# Shaping a minibinder against an HNH endonuclease

Our target is an HNH endonuclease.

Target sequence: MSDFPSAEQQARDLLDRVRDAENILPGTLASDITEELSRLRAQETRIRKLAERAATVRAWSEPDGPTCDEANARNELGEDILSALDTEGEQ

Starting binder: SAARERIIEQAHRISILLKEELPRSPEKIEIRNIHREINRRLAEPRPDPRVVKALVDRFLAAVAPLMPRLPPGARPELERYVRELGAAAEELVA

Modelled complex:
């Protein structure tokens, strides 16, 4: 028969660990948070670049290029994405 | 109609030229919004040509102050697009 902690005890232990993390941020946790923020900002940059390209798609510039209606639609979507990114980024 | 297609084409060319040559600005946002309204009106089943003409006039009035900000090499292209858009809008209401 093992002396496993009860579900109530496990929940209390977990809450204690969360509280400790909030009070003291160890160097490895701070580094993990910084790395994740860097990845998210890199992702935002890639999305912004794609939206900028969509916003400037040209009609009739290539034989296989989009029609004017298609280019206008891509331009509008790209501009809406840029506006959304700027609003979220505290313009 | 041929006038409708030329309006769509020239407004697109103007908007792309401004996006490529000039930084973002409140003036460009206004031009974009008018351009969207032109496209929305032309997509209606029976567009009122006078409403479209008025929107084209507003679009061109908003574009004109940006002409001096363009590189000299881009100005002749914008002048041509502006002239052709205006002519197409006149044809639409004729």
């Amino acid at each position: 028969m093992s002396d496993f902690p009860s579900a109530e005890q496990q929940a209390r232990d977990l809450l204690d660990r969360v509280r400790d993390a909030e009070n003291i941020l160890p160097g490895t946790l701070a580094s993990d948070i910084t790395e994740e923020l860097s990845r998210l900002r890199a992702q935002e940059t890639r999305i912004r670049k794609l939206a900028e390209r969509a916003a400037t798609v040209r009609a009739w510039s290539e034989p296989d290029g989009p029609t004017c209606d298609e280019a206008n639609a891509r331009n509008e979507l790209g501009e809406d994405i840029l506006s959304a990114l700027d609003t979220e980024g505290e313009q | 109609s041929a006038a409708r297609e030329r309006i769509i084409e020239q407004a697109h060319r103007i908007s792309i030229l401004l996006k490529e040559e000039l930084p973002r600005s409140p003036e460009k946002i206004e031009i974009r919004n008018i351009h969207r309204e032109i496209n929305r009106r032309l997509a209606e089943p029976r567009p009122d040509p006078r409403v479209v003409k008025a929107l084209v006039d507003r679009f061109l009035a908003a574009v004109a102050p940006l002409m001096p900000r363009l590189p000299p090499g881009a100005r002749p292209e914008l002048e041509r697009y502006v002239r052709e858009l205006g002519a197409a809008a006149e044809e639409l209401v004729a």

Every structure and outcome here is a computed prediction, and none comes from an experiment.

## The first two helices and the loop between them

We begin on the binder's first helix, with valine in place of Ile8. After this change, the binder is predicted to hold the target more tightly than the starting design does. The start has no reliable placement on the target, whereas this variant settles with Val8 against the target's Cys68. Valine keeps isoleucine's branching with one carbon fewer, so perhaps it fits more easily. This becomes the current lead.

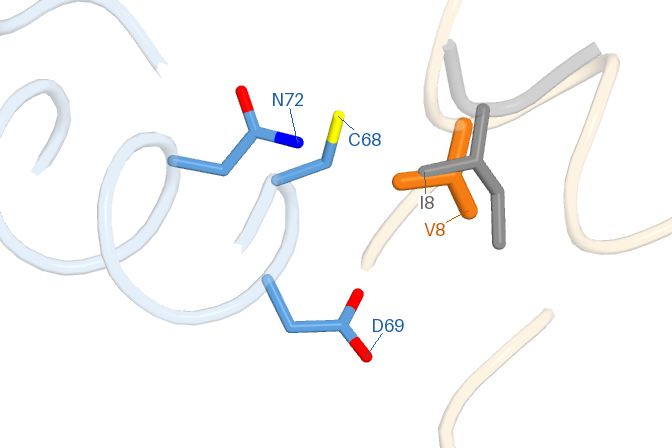
Valine in place of Ile8, with the old side chain gray, the new one orange, and the target's Cys68, Asp69 and Asn72 blue. Only one of the repeated predictions is pictured each time, with dashes for its possible hydrogen bonds; some don't hold up in repeat predictions, and the text doesn't count them.

Should we put alanine in place of Val8 and tyrosine in place of His35, predicted recognition of the target deteriorates sharply. In the current lead, Val8 rests on the target's Cys68, while His35, on helix 2, only grazes its Asn72. The variant has no dependable placement. Alanine may be too small or tyrosine too bulky, and we cannot separate the two.

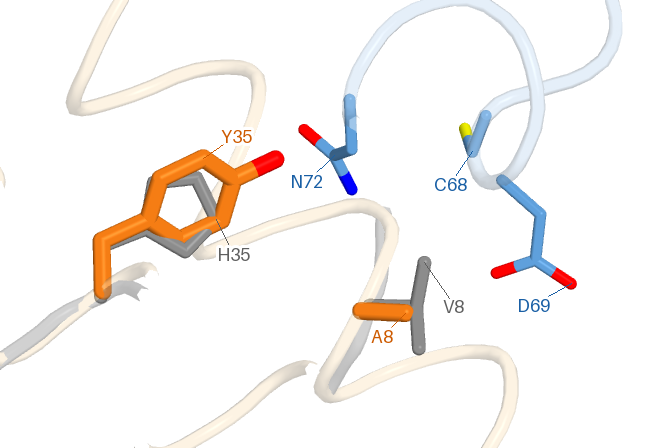
Alanine in place of Val8 and tyrosine in place of His35, overlaid on the earlier pose beside the target's Cys68, Asp69 and Asn72.

With histidine in place of Arg24 and tyrosine in place of Arg36, we get a far worse predicted binder than the current lead. Arg24, in a loop, merely brushes the target's Asp86. Arg36, on helix 2, lies against the target's Glu76, hydrogen-bonds to its backbone and forms a salt bridge with Asp80. No clear binding mode survives, plausibly because we have removed positive charge facing an acidic surface.

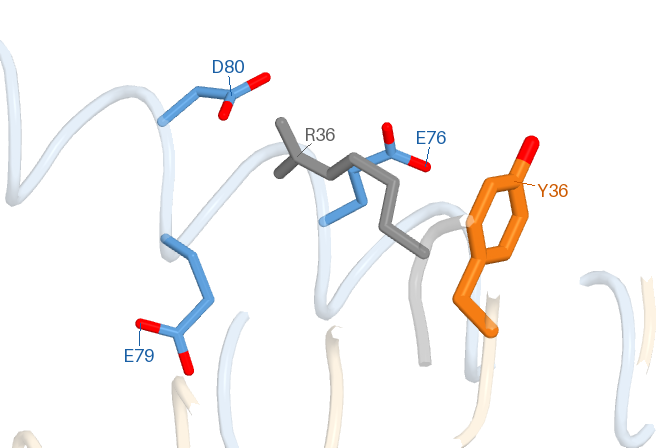
Tyrosine in place of Arg36, with the target's Glu76, Glu79 and Asp80.

If the binder takes histidine in place of both Arg32 and Arg36, its engagement is expected to be severely impaired. Arg32, a turn from Arg36, leans on the target's Glu79 and pairs with its charge. Histidine is shorter and mostly neutral, a poor stand-in for a salt bridge, and the variant's position becomes uncertain. This pair alone cannot tell us which change matters.

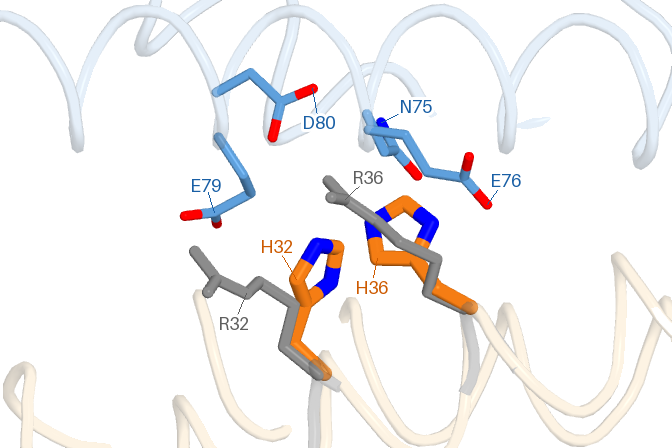
Histidine in place of Arg32 and Arg36, overlaid on the earlier pose beside the target's Asn75, Glu76, Glu79 and Asp80.

The variant with arginine in place of Ile16 and leucine in place of Asn39 is predicted to bind far less avidly than the current lead. On helix 1, Ile16 nestles against the target's Thr56 and Arg58; on helix 2, Asn39 hardly reaches its Asn72 and Glu76. The variant yields no convincing complex. Repulsion from the target's Arg58 is one possibility, though the leucine may contribute.

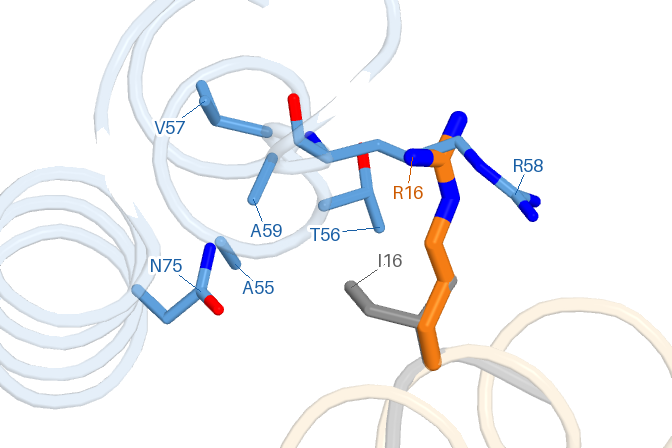
Arginine in place of Ile16, overlaid on the earlier pose near the target's Thr56, Val57 and Arg58.

## Helix 2 and the acidic patch

With alanine in place of Arg36, the binder's modelled hold is far looser than the current lead's. A methyl group cannot reproduce arginine's contacts with the target's Glu76 and Asp80, and the binder no longer docks reliably. This single change shows that the predicted interface depends on Arg36.

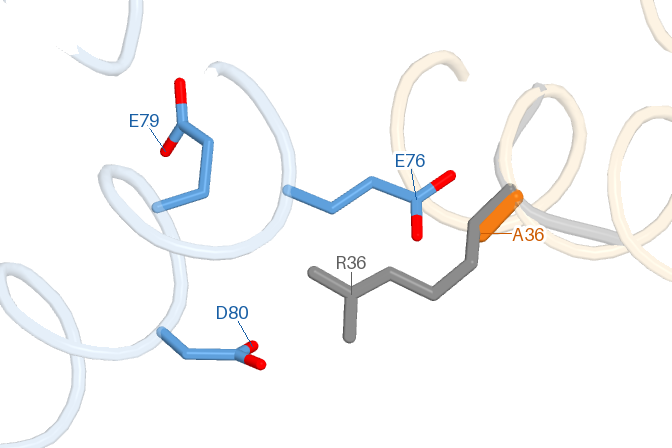
Alanine in place of Arg36, overlaid on the earlier pose beside the target's Glu76, Glu79 and Asp80.

Should we put only histidine in place of Arg32, predicted recognition improves. The salt bridge to the target's Glu79 goes, but the ring lies against both Glu76 and Glu79. Elsewhere, the binder's Arg36 gains a salt bridge to the target's Glu76, and its His12 meets the target's Cys68 as its Glu9 loses that contact. The helices may simply seat better. The double-histidine result now points to position 36, alone or in combination. We carry His32 forward.

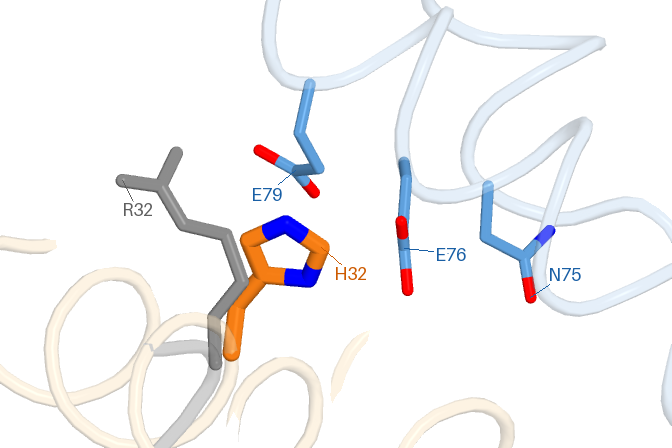
Histidine in place of Arg32, with the target's Asn75, Glu76 and Glu79.

## From the target's loop to its acidic patch

Leucine in place of both Glu9 and Lys19, on helix 1, makes a much worse predicted binder than the current lead. Glu9 rests on Trp60 in the target's loop. Lys19 hydrogen-bonds to the backbone of the target's Ala55, lies along Thr56 and Glu79, and forms a salt bridge with the latter. Leucine's side chain offers none of this polar chemistry, which may explain why no settled pose emerges, although neither change is tested alone.

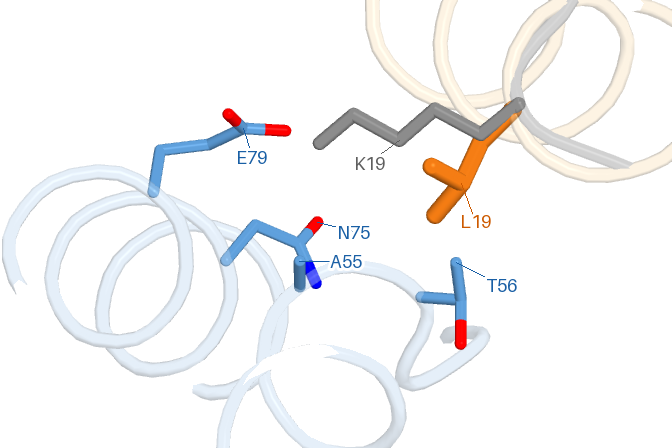
Leucine in place of Lys19, overlaid on the earlier pose beside the target's Ala55, Thr56, Asn75 and Glu79.

If the binder takes valine in place of Arg36, we expect its engagement to be impaired. Valine still touches the target's Glu76, but the salt bridges to Glu76 and Asp80 vanish. Packing alone apparently cannot replace a long, positively charged side chain here.

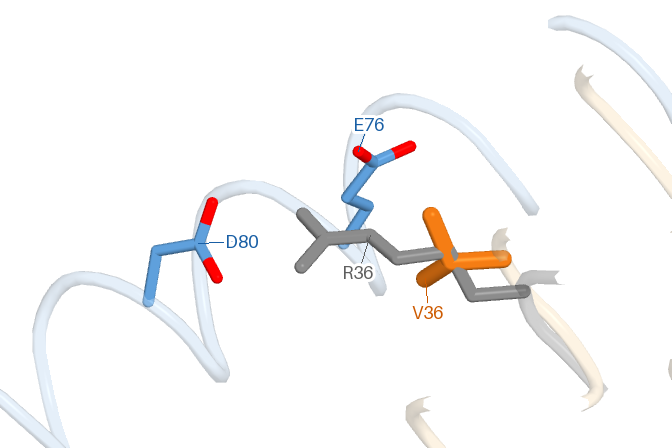
Valine in place of Arg36, with the target's Glu76 and Asp80.

The variant with lysine in place of Val8 and valine in place of His12 is expected to bind far less avidly than the current lead. Both original residues touch the target's Cys68. His12 also sits against the target's Ala59 and hydrogen-bonds to that residue's backbone and to Asn72. The variant cannot be placed with any assurance, perhaps because valine lacks those polar groups, or because lysine is too long for position 8.

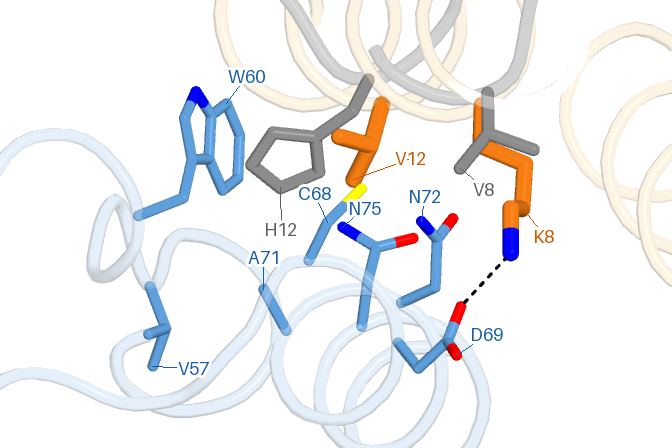
Lysine in place of Val8 and valine in place of His12, with target residues including Trp60, Cys68, Asp69 and Asn72.

After we put phenylalanine in place of Arg24 and threonine in place of His35, the predicted hold is much looser. In the current lead, Arg24 now forms salt bridges with the target's Glu79 and Asp86 and lies across Leu82, while His35 still just skims the target's Asn72. The variant lacks a well-defined pose. Losing the arginine's charge seems the likelier cause, but the changes come together.

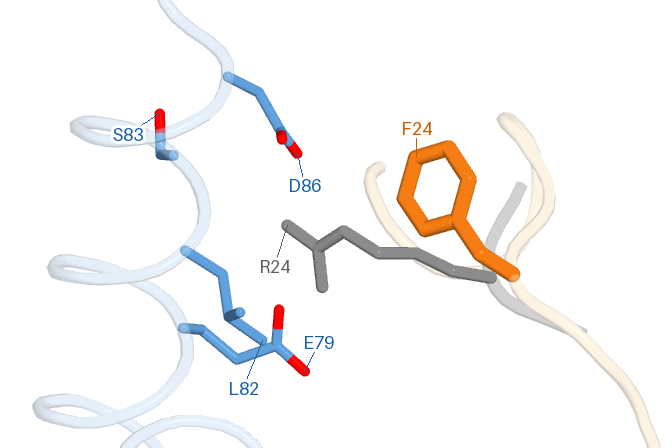
Phenylalanine in place of Arg24, overlaid on the earlier pose beside the target's Glu79, Leu82, Ser83 and Asp86.

Should we put tyrosine in place of Glu9 and asparagine in place of His35, computed recognition improves. Where Glu9 touches the target's Trp60, Tyr9 settles against its Cys68, and the binder's Arg13 also leaves Trp60. Asn35, like the histidine, scarcely meets the target's Asn72. An aromatic ring suits cysteine's polarizable sulfur, but we cannot credit tyrosine alone. Both changes join the current lead.

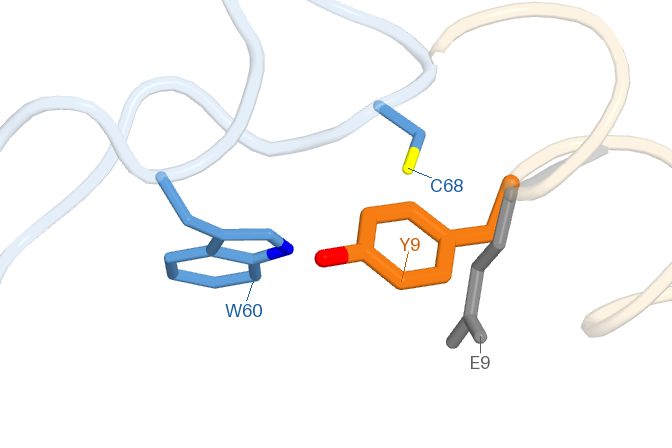
Tyrosine in place of Glu9, with the target's Trp60 and Cys68.

## Around the target's Glu79 and Thr56

Proline in place of Arg24 gives a far worse predicted binder than the current lead. Proline has no charge to offer the target's Glu79 and Asp86 and little reach toward Leu82, and the binder finds no trustworthy position. The ring also restricts the backbone, so it may reshape the binder's loop.

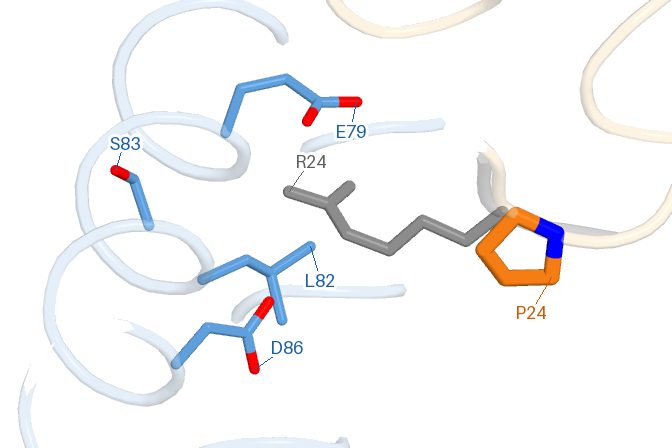
Proline in place of Arg24, overlaid on the earlier pose beside the target's Glu79, Leu82, Ser83 and Asp86.

If the binder takes tyrosine in place of His32, its modelled engagement is greatly impaired. Yet tyrosine keeps the packing against the target's Glu76 and Glu79 and adds a hydrogen bond to the Glu76 backbone. The contacts do not explain this result, a reminder that an extra hydrogen bond need not mean a better design.

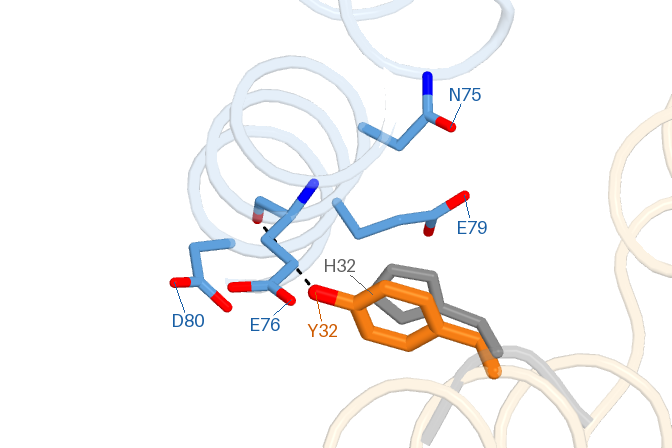
Tyrosine in place of His32, with the target's Asn75, Glu76, Glu79 and Asp80.

The variant with valine in place of Arg24 is predicted to bind much less avidly than the current lead. Again, no clear docking arrangement emerges. Valine lacks proline's backbone ring, so the simpler inference concerns what every replacement here gives up: a positive charge that can reach the target's Glu79 and Asp86.

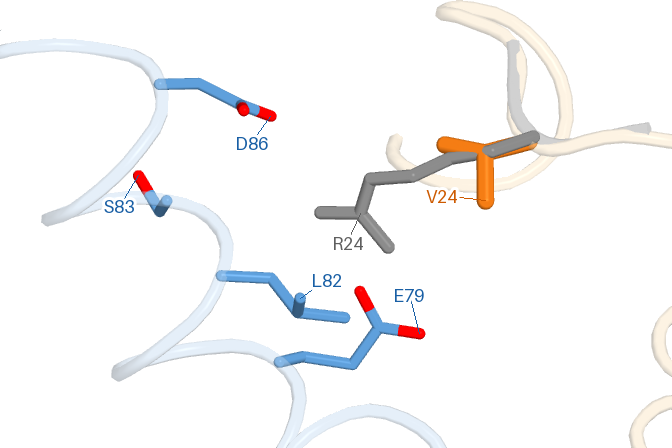
Valine in place of Arg24, overlaid on the earlier pose beside the target's Glu79, Leu82, Ser83 and Asp86.

With arginine in place of Lys28 and isoleucine in place of Val52, the binder is predicted to hold on more tightly than the current lead. Lys28, on helix 2, has no lasting contact with the target, whereas Arg28 forms a salt bridge with its Glu79. Position 52, on helix 3, makes no consistent contact either way. Arginine's broad charged tip plausibly helps, though isoleucine could act within the binder. We keep both.

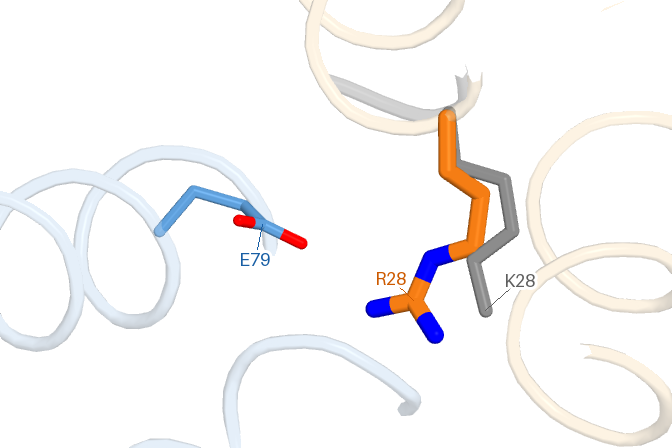
Arginine in place of Lys28, with the target's Glu79.

Should we put alanine in place of Ile16, predicted recognition stays about the same. Ile16 now touches the target's Thr56, and alanine touches its Arg58 instead. The binder's His32 gains packing with the target's Asn75, and its Asn35 a hydrogen bond to Asn72. Meanwhile, the binder's His12 loses a hydrogen bond to Asn75, and its Lys19 stops packing against Glu79. These shifts may roughly cancel, and the current lead keeps Ile16.

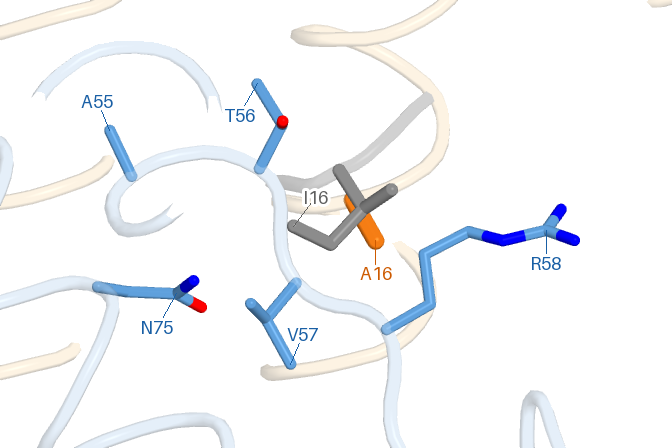
Alanine in place of Ile16, with target residues including Thr56, Arg58 and Asn75.

## The whole interface

The best design overall carries Val8, Tyr9, Arg28, His32, Asn35 and Ile52. It is predicted to bind far better than the start, with a confidently modelled interface.

Its sequence: SAARERIVYQAHRISILLKEELPRSPERIEIHNINREINRRLAEPRPDPRVIKALVDRFLAAVAPLMPRLPPGARPELERYVRELGAAAEELVA

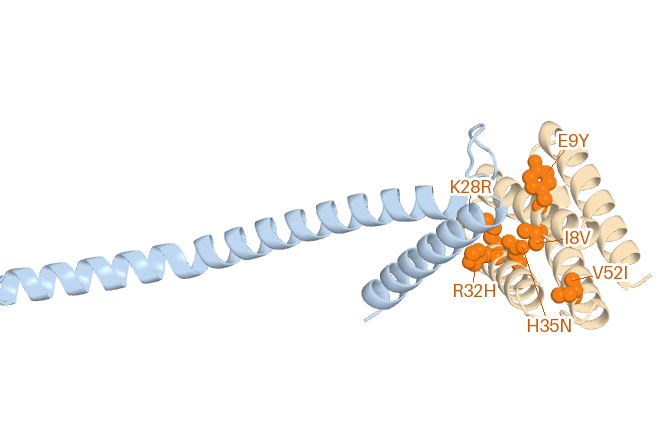
The final complex, with the target pale blue, the binder pale orange, and side chains that differ from the start as orange spheres.

So what does this target want? At its acidic patch, the predictions favor long, positive side chains. The binder's Arg24 pairs with the target's Glu79 and Asp86, and its Arg36 with Glu76 and Asp80, and single changes support both arginines. The binder's Lys19 and Arg28 also reach Glu79, though their evidence comes from paired changes. Position 32 is the exception, where a compact histidine fares better than arginine or tyrosine.

Along helix 1, the favored design sets a small, branched Val8 and an aromatic Tyr9 against the target's Cys68. Its His12 supplies hydrogen bonds to the target's Ala59 backbone, Asn72 and Asn75, and its Glu20, never varied, pairs with the target's Arg58. Position 16 accepts either isoleucine or alanine.

Above all, the predictions argue against neutral residues at binder positions 24 and 36, and against tyrosine at 32. More tentatively, they discourage nonpolar replacements for His12 and Lys19, alanine or lysine at 8, and arginine at 16.